# Reshaping a minibinder against an REase AHJR-like protein

Our target is an REase AHJR-like domain-containing protein from a Syntrophomonadaceae bacterium, or possibly one domain of it: MTGFVYYTILCRMIKKYQSQGYEIVTGKHPDYPDDIDHLLHSYRPDLVAHRNGSYLICDVETVETIDMNETIKHWELISNSKYSLDVALPINCYEHARSVAQKHQIQVLNWWKVLI

We start from this 71-residue minibinder: RKFNASEEEKEAAEKLVEVYMKAKEEGYDDREIAIIVFKELIKLYEQEENEVVREALKKEIKSYAEYLLSQ

In silico complex, binder last:
């Protein structure tokens, strides 16, 4: 399940950002480059979009990843950076993910809730 | 750390996203789009032989059915 759900959300977000005028800088998708500049050093984001000098980092989560310590560390890393954090996930796990972000004082710019 | 999608999972996902995006571009509302995607999920499931992909499609069919019935 997780690979299919993850990739479906990733593809949906690529199309969403492109429709908003963003360029996809890097992503875990074969049509887009790897994270060649290591924007967050040791962490490769799921998706990075750029428009007018501003970078937006979107992490794609599934029901399996929200409670992982690595997920929280990555959200903290992005939210403490100069970049904005978006989170995309299945709609049925949004309330839980929002609670986790609040508990750890992580600022999420946009929550993208996807029907899966 | 995160599960990687197999090539078969990627192919199925891309087909669904294409159907979703086409329906959205044609101006269908959220319920109409969900019906369109639900029909595509059933079609893909009936044709799919890979057990991992079939299980993922079955779960999504159930999710869409629950959504549509709750509307």
């Amino acid at each position: 399940m997780t690979g299919f759900v993850y990739y479906t959300i990733l593809c949906r977000m690529i199309k969403k950002y492109q429709s908003q005028g963003y360029e996809i800088v890097t992503g875990k998708h074969p049509d887009y480059p790897d994270d060649i500049d290591h924007l967050l050093h040791s962490y490769r984001p799921d998706l990075v979009a750029h428009r007018n000098g501003s970078y937006l980092i979107c992490d794609v989560e599934t029901v399996e990843t929200i409670d992982m310590n690595e997920t929280i560390k990555h959200w903290e890393l992005i939210s403490n950076s100069k970049y904005s954090l978006d989170v995309a996930l299945p709609i049925n796990c949004y309330e839980h993910a929002r609670s986790v972000a609040q508990k750890h004082q992580i600022q999420v710019l946009n929550w993208w809730k996807v029907l899966i | 750390r995160k599960f990687n999608a197999s090539e078969e999972e990627k192919e199925a996902a891309e087909k669904l996203v294409e159907v979703y995006m086409k329906a959205k571009e044609e101006g269908y509302d959220d319920r109409e789009i969900a019906i369109i995607v639900f029909k595509e999920l059933i079609k893909l499931y009936e044709q799919e032989e890979n057990e991992v992909v079939r299980e993922a499609l079955k779960k999504e069919i159930k999710s869409y059915a629950e959504y549509l019935l709750s509307q």

The site centers on the target's N-terminal helix, including Gly3, Phe4, Tyr7, Thr8 and Arg12. The binder's first helix lies along it, the third helix reaches target Phe4, Leu115 and Ile116, and the N-terminal loop approaches target Lys28 and Glu61.

The structures come from modelling, and every effect on binding is predicted from them rather than measured. Each variant mutates the baseline, our best binder so far.

## Glu9Lys and Ala34Asn

Binder Glu9 rests on target Gly3 and Phe4, while Ala34 grazes target Leu115. Glu9Lys with Ala34Asn versus the baseline: much weaker predicted binding. No reliable pose emerges. Helix N-termini generally favor negative charge, so lysine may be unwelcome here, though either mutation could be responsible.

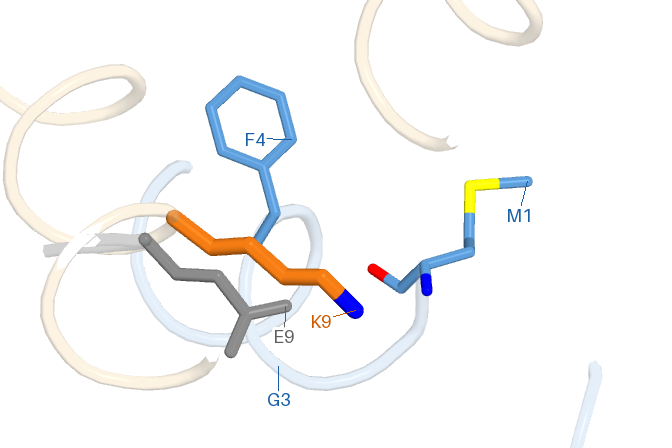
Glu9Lys on the earlier pose near target Met1, Gly3 and Phe4, with the old side chain gray, the new one orange and target residues blue. Here and below, any dashes link polar atoms that lie close in one sampled model; a bond that most other predictions lack is treated as absent in the text.

## Ala12Leu and Leu16Gly

Binder Ala12 and Leu16 both touch target Phe4. Mutating them to leucine and glycine strongly disfavors binding in the model. Leu12 still meets that ring, but Gly16 has no lasting contact, and binder Leu57 loses it too. Glycine probably leaves a cavity and loosens the helix.

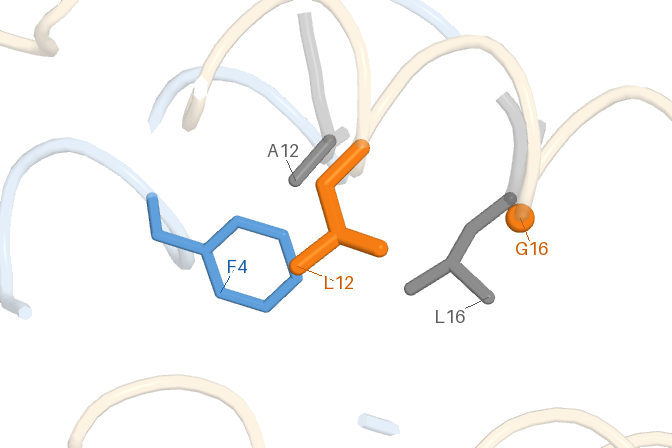
Ala12Leu and Leu16Gly beside target Phe4.

## Ala5Val and Lys10Leu

Binder Ala5 sits against target Gly3, and Lys10 against target Tyr7. What Ala5Val and Lys10Leu do, basically, is cut predicted binding sharply. The binder's placement becomes uncertain, so we have no contacts to explain why adding hydrophobic surface does not pay.

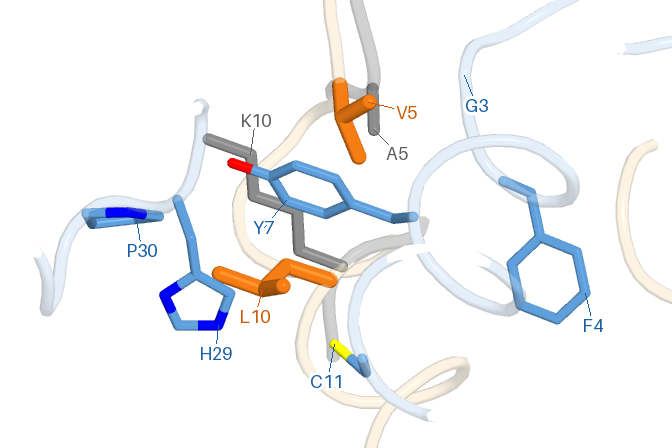
Ala5Val and Lys10Leu near target Gly3, Phe4 and Tyr7.

## Ala5Met and Ala13Tyr

Binder Ala5 touches target Gly3, while Ala13 nestles among target Phe4, Tyr7 and Thr8. Following mutation to methionine and tyrosine, predicted binding is greatly reduced. The model finds no convincing arrangement. Where an alanine fits so closely, a tyrosine ring plausibly holds the helices apart.

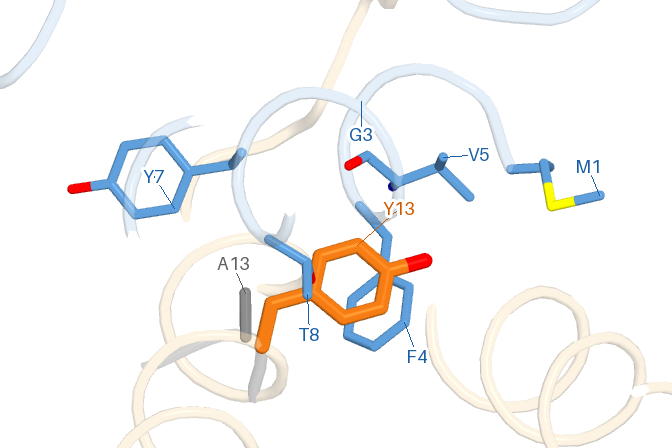
Ala13Tyr on the earlier pose, among target Phe4, Tyr7 and Thr8.

## Phe3Tyr and Val17Ala

Binder Phe3 contacts target Thr2, and Val17 covers target Thr8, Cys11 and Arg12. Against the baseline, Phe3Tyr with Val17Ala is predicted to bind far more weakly. We get no dependable pose. Trimming valine may remove useful packing, although the added hydroxyl could also matter.

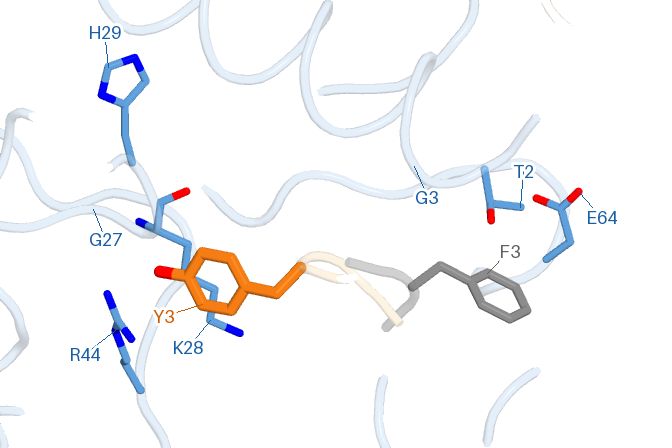
Phe3Tyr on the earlier pose, near target Thr2, Gly3 and Lys28.

## Ala13Ile and Tyr64Trp

Binder Ala13 faces target Phe4, Tyr7 and Thr8, and Tyr64 leans on target Leu115 and Ile116. Putting isoleucine and tryptophan at these positions heavily disfavors modelled binding. The complex is poorly defined. Both side chains grow, so crowding is a reasonable guess.

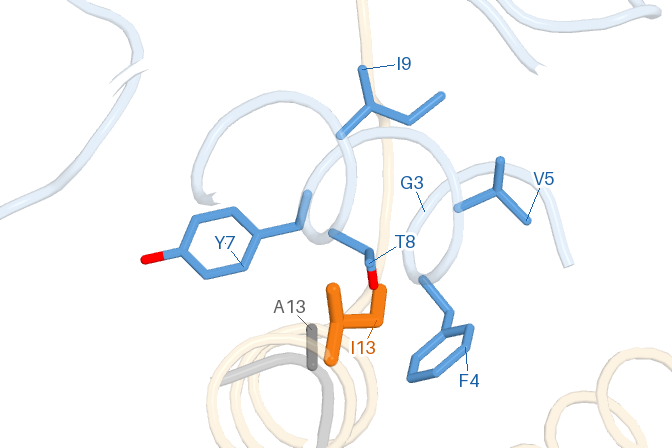
Ala13Ile on the earlier pose, facing target Phe4, Tyr7 and Thr8.

## Arg1Ser and Phe3His

Binder Arg1 touches target His74 but lies near target Lys28, another positive charge. Phe3 rests on target Thr2. What Arg1Ser and Phe3His do is boost predicted binding. Ser1 has no persistent partner, while His3 settles against target Tyr6. Relief of repulsion or a better-seated ring could explain the gain. We carry both into the baseline.

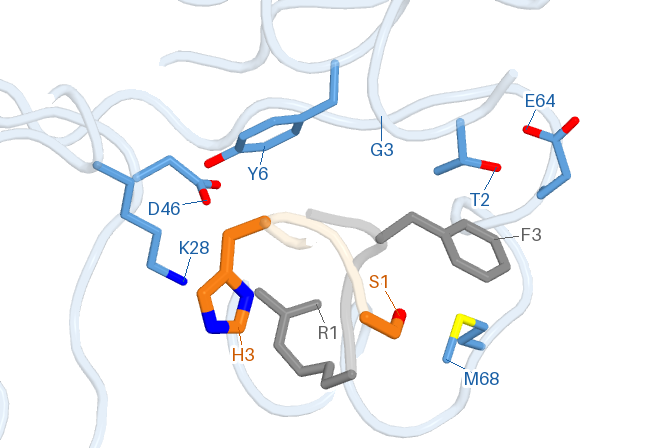
Arg1Ser and Phe3His near target Thr2, Tyr6 and Lys28.

## Lys10Phe and Ala34Met

Binder Lys10 lies along target Tyr7, and Ala34 only brushes target Leu115. With phenylalanine and methionine in their places, predicted binding falls steeply. No trustworthy pose results. Both hydrophobic replacements for Lys10 have now accompanied losses, though neither comes alone.

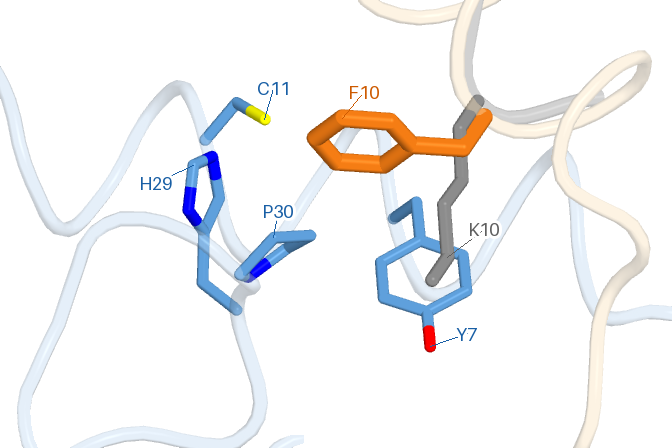
Lys10Phe near target Tyr7, Cys11, His29 and Pro30.

## Ala13Arg and Val52Pro

Binder Ala13 is tucked against target Phe4, Tyr7 and Thr8, while Val52 skims target Met1. Ala13Arg with Val52Pro versus the baseline: far weaker in the prediction. The docking is unresolved. Aromatic, branched and charged replacements at 13 all fare poorly, suggesting a size limit, although proline may also disturb the binder's third helix.

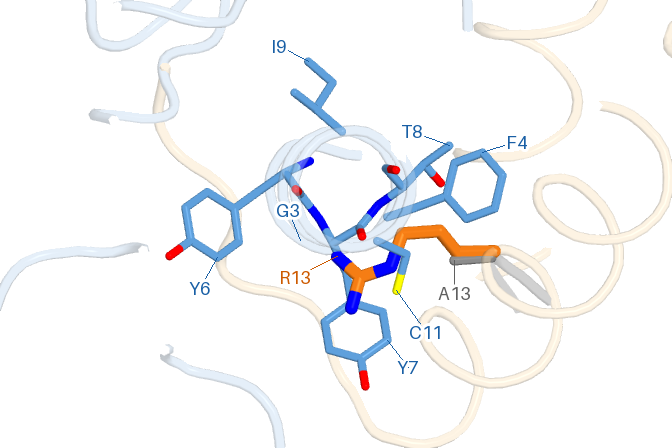
Ala13Arg on the earlier pose, near target Phe4, Tyr7 and Thr8.

## Glu9Trp and Met21Trp

Binder Glu9 packs against target Gly3 and Phe4 and hydrogen-bonds to the latter's backbone. Met21 touches target Lys15. Tryptophan at both positions strongly disfavors predicted binding. There is no settled pose, but tryptophan cannot accept a hydrogen bond as a carboxylate does, which may contribute.

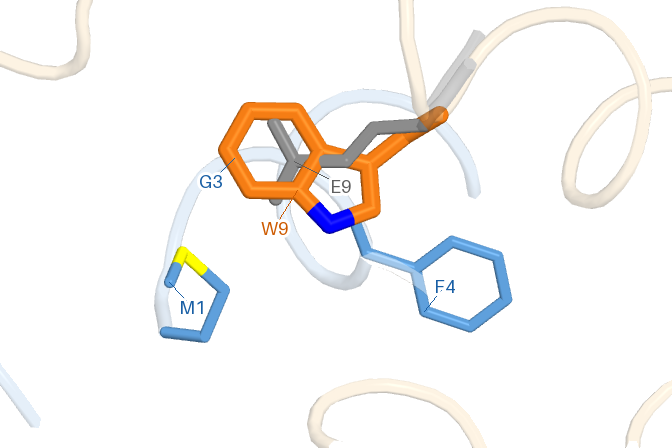
Glu9Trp beside target Met1, Gly3 and Phe4.

## Ala5Gln and Tyr64Arg

Binder Ala5 meets target Gly3. Tyr64 covers target Leu115 and Ile116 and hydrogen-bonds to their backbone. What Ala5Gln and Tyr64Arg do is reduce computed binding drastically. The model cannot place the binder with assurance, leaving the cause open.

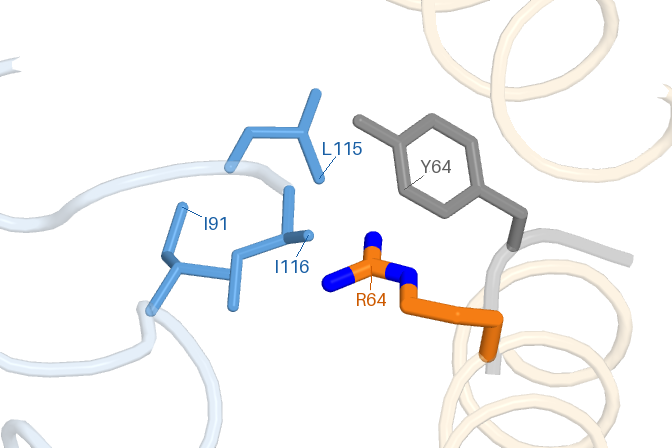
Tyr64Arg near target Ile91, Leu115 and Ile116.

## Ser63Phe and Tyr64Lys

Binder Ser63 scarcely reaches target Asn92, while Tyr64 packs and hydrogen-bonds at target Leu115 and Ile116. Following Ser63Phe and Tyr64Lys, predicted binding is greatly enhanced, and both join the baseline.

Phe63 spreads over target Ile91, Asn92 and Leu115. Lys64 keeps a hydrogen bond to the backbone of target Ile116, and binder Glu60 gains contact with target Val5. The new ring seems to take over the packing that tyrosine supplied. That could explain why arginine at 64, without Phe63, fares so differently, though its own partner mutation clouds the comparison.

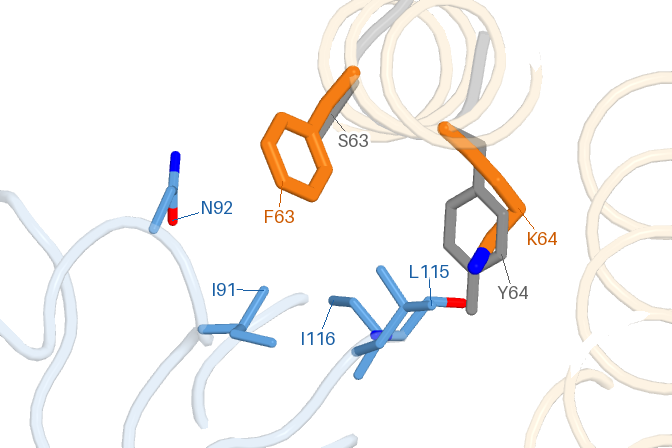
Ser63Phe and Tyr64Lys against target Ile91, Asn92, Leu115 and Ile116.

## Ala56Met and Tyr67Ser

Binder Ala56 touches target Phe4, and Tyr67 touches target Leu115. Beside the baseline, Ala56Met with Tyr67Ser is expected to bind much more weakly.

Met56 adds target Met1 to its contacts and binder Val17 reaches target Lys15, but Ser67 holds nothing steadily. Binder Lys2 loses its salt bridge to target Glu61, and Glu9 its hydrogen bond to the target Phe4 backbone. Such distant losses suggest the whole binder shifts.

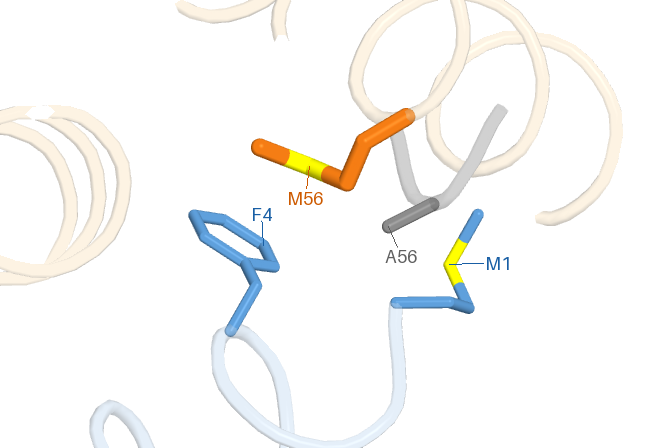
Ala56Met beside target Met1 and Phe4.

## Lys2Arg and Phe63Gln

Binder Lys2 forms a salt bridge with target Glu61, hydrogen-bonds to Thr71, and touches Thr65, Met68 and Glu70. Binder Phe63 covers target Ile91, Asn92 and Leu115. Substituting arginine and glutamine, respectively, disfavors binding in the model.

Arg2 moves to target Arg44 and the Pro45 backbone, while Gln63 just grazes target Asn92. Keeping the charge does not keep the salt bridge, and losing either anchor could be costly.

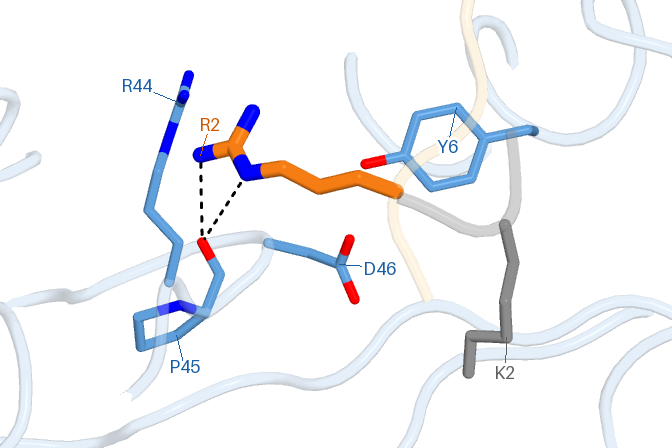
Lys2Arg, with the old binder laid onto the new pose, near target Arg44, Pro45 and Asp46.

## Ser1Arg and Tyr20Gln

In the current baseline, binder Ser1 hydrogen-bonds to target Lys28, and Tyr20 both packs against and hydrogen-bonds to target Arg12. What Ser1Arg and Tyr20Gln do is lower predicted binding substantially.

Yet Arg1 makes salt bridges with target Asp46 and Asp59 and a hydrogen bond to Tyr43, while Gln20 keeps both kinds of contact with target Arg12. The contacts do not explain the loss; perhaps an aromatic face suits that arginine better.

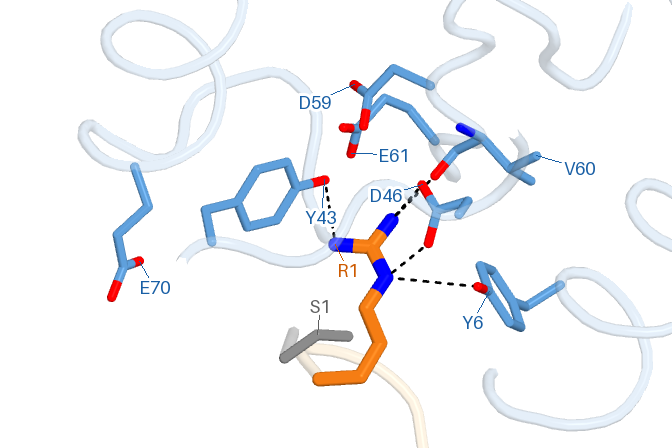
Ser1Arg near target Tyr43, Asp46 and Asp59.

## Ala5Pro and Leu16Tyr

Binder Ala5 now touches target Gly3 and Tyr7, while Leu16 only skirts target Phe4, Thr8 and Ile116. After mutation to proline and tyrosine, predicted binding is reduced.

Pro5 contacts target Gly3 and Tyr6. Tyr16 presses on all the residues leucine skirted and hydrogen-bonds to the target Ile116 backbone, and binder Ser1 gains backbone hydrogen bonds. However, the Lys2 salt bridge to target Glu61 and the Glu9 bond to target Phe4 disappear. The bulkier ring may nudge the binder off those anchors.

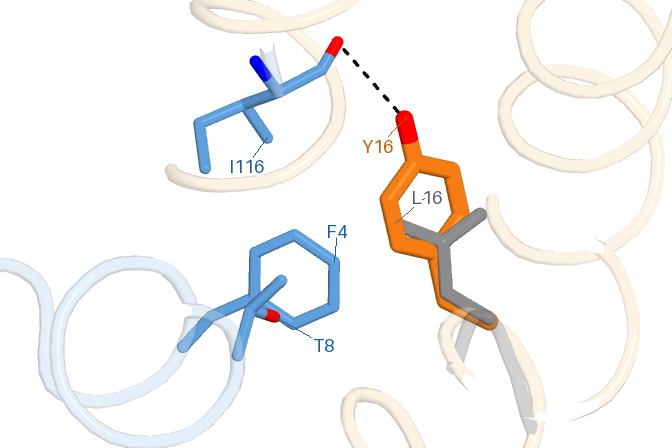
Leu16Tyr among target Phe4, Thr8 and Ile116.

## Ala5Pro and Glu9Asp

Binder Ala5 contacts target Gly3 and Tyr7. Glu9 rests on target Gly3 and Phe4, hydrogen-bonding to the Phe4 backbone. Ala5Pro with Glu9Asp versus the baseline: stronger predicted binding. We keep both.

Pro5 touches target Gly3, Tyr6 and Tyr7, Asp9 preserves glutamate's interactions, and binder His3 gains a hydrogen bond to the target Val60 backbone. Proline may stiffen the loop while the shorter acid caps the target helix. Since Pro5 also appears in a weaker variant, its benefit, if any, depends on context.

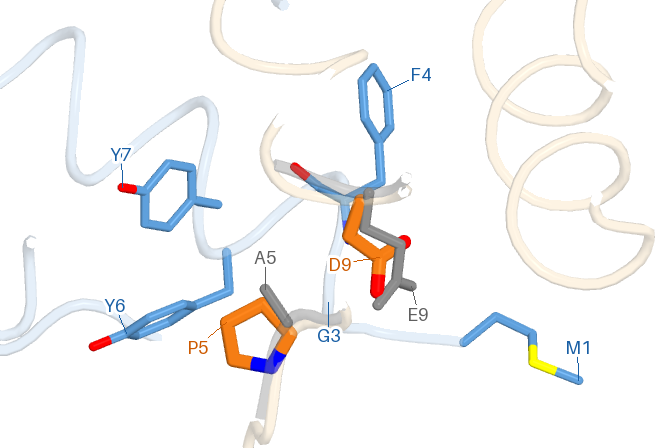
Ala5Pro and Glu9Asp near target Gly3, Phe4, Tyr6 and Tyr7.

## Asn4Lys and Val52Lys

Binder Asn4 has no regular target partner, and Val52 now packs against target Met1. Lysine at both positions strongly disfavors predicted binding.

Neither lysine finds a stable contact. Binder Ser1 and Lys64 gain hydrogen bonds, but His3 loses its bond to target Val60. Trading a hydrophobic contact for unpartnered charge may be the cost.

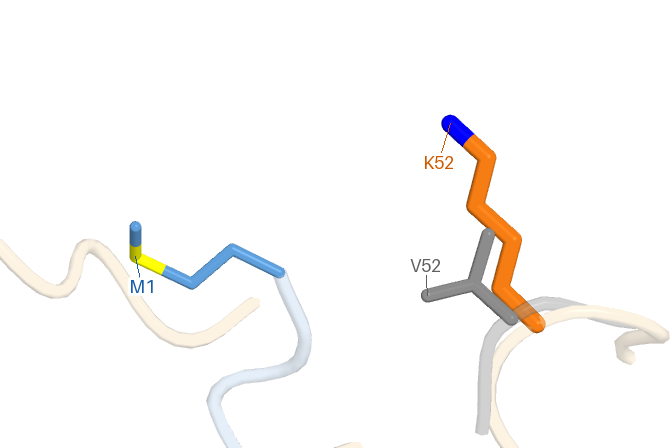
Val52Lys near target Met1.

## The resulting binder

The best design overall carries Arg1Ser, Phe3His, Ala5Pro, Glu9Asp, Ser63Phe and Tyr64Lys: SKHNPSEEDKEAAEKLVEVYMKAKEEGYDDREIAIIVFKELIKLYEQEENEVVREALKKEIKFKAEYLLSQ

Its modelled interface is confident, and it is predicted to bind far better than the starting design.

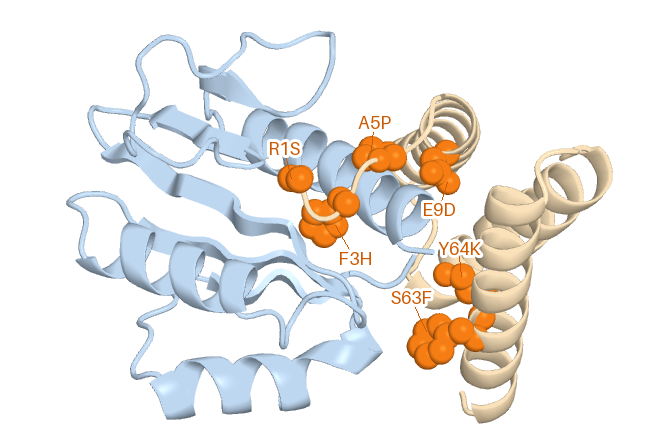
The final complex, with the target pale blue, the binder pale orange and side chains that differ from the start as orange spheres.

## What this target wants

Because the mutations come in pairs, individual preferences remain inferences. The predictions favor a close fit along the target's first helix: small Ala13 among target Phe4, Tyr7 and Thr8, with binder Ala12, Leu41, Ala56, Leu57 and Glu60 also around target Phe4. They favor an acid at binder position 9 to bond with that helix's backbone, Lys10 along target Tyr7, and Val17 and Tyr20 against target Arg12.

In the binder's N-terminal loop, they favor small Ser1, Lys2 paired with target Glu61, and His3 and Pro5 against target Tyr6. On its third helix, they favor hydrophobic Val52 at target Met1, aromatic rings at 63 and 67 over target Leu115, and Lys64 reaching the target Ile116 backbone.

They argue against enlarging binder position 13, putting glycine or tyrosine at 16, making 10 hydrophobic, or removing the acid at 9. Above all, they argue against gaining new contacts at the expense of the anchors on target Glu61 and the Phe4 backbone.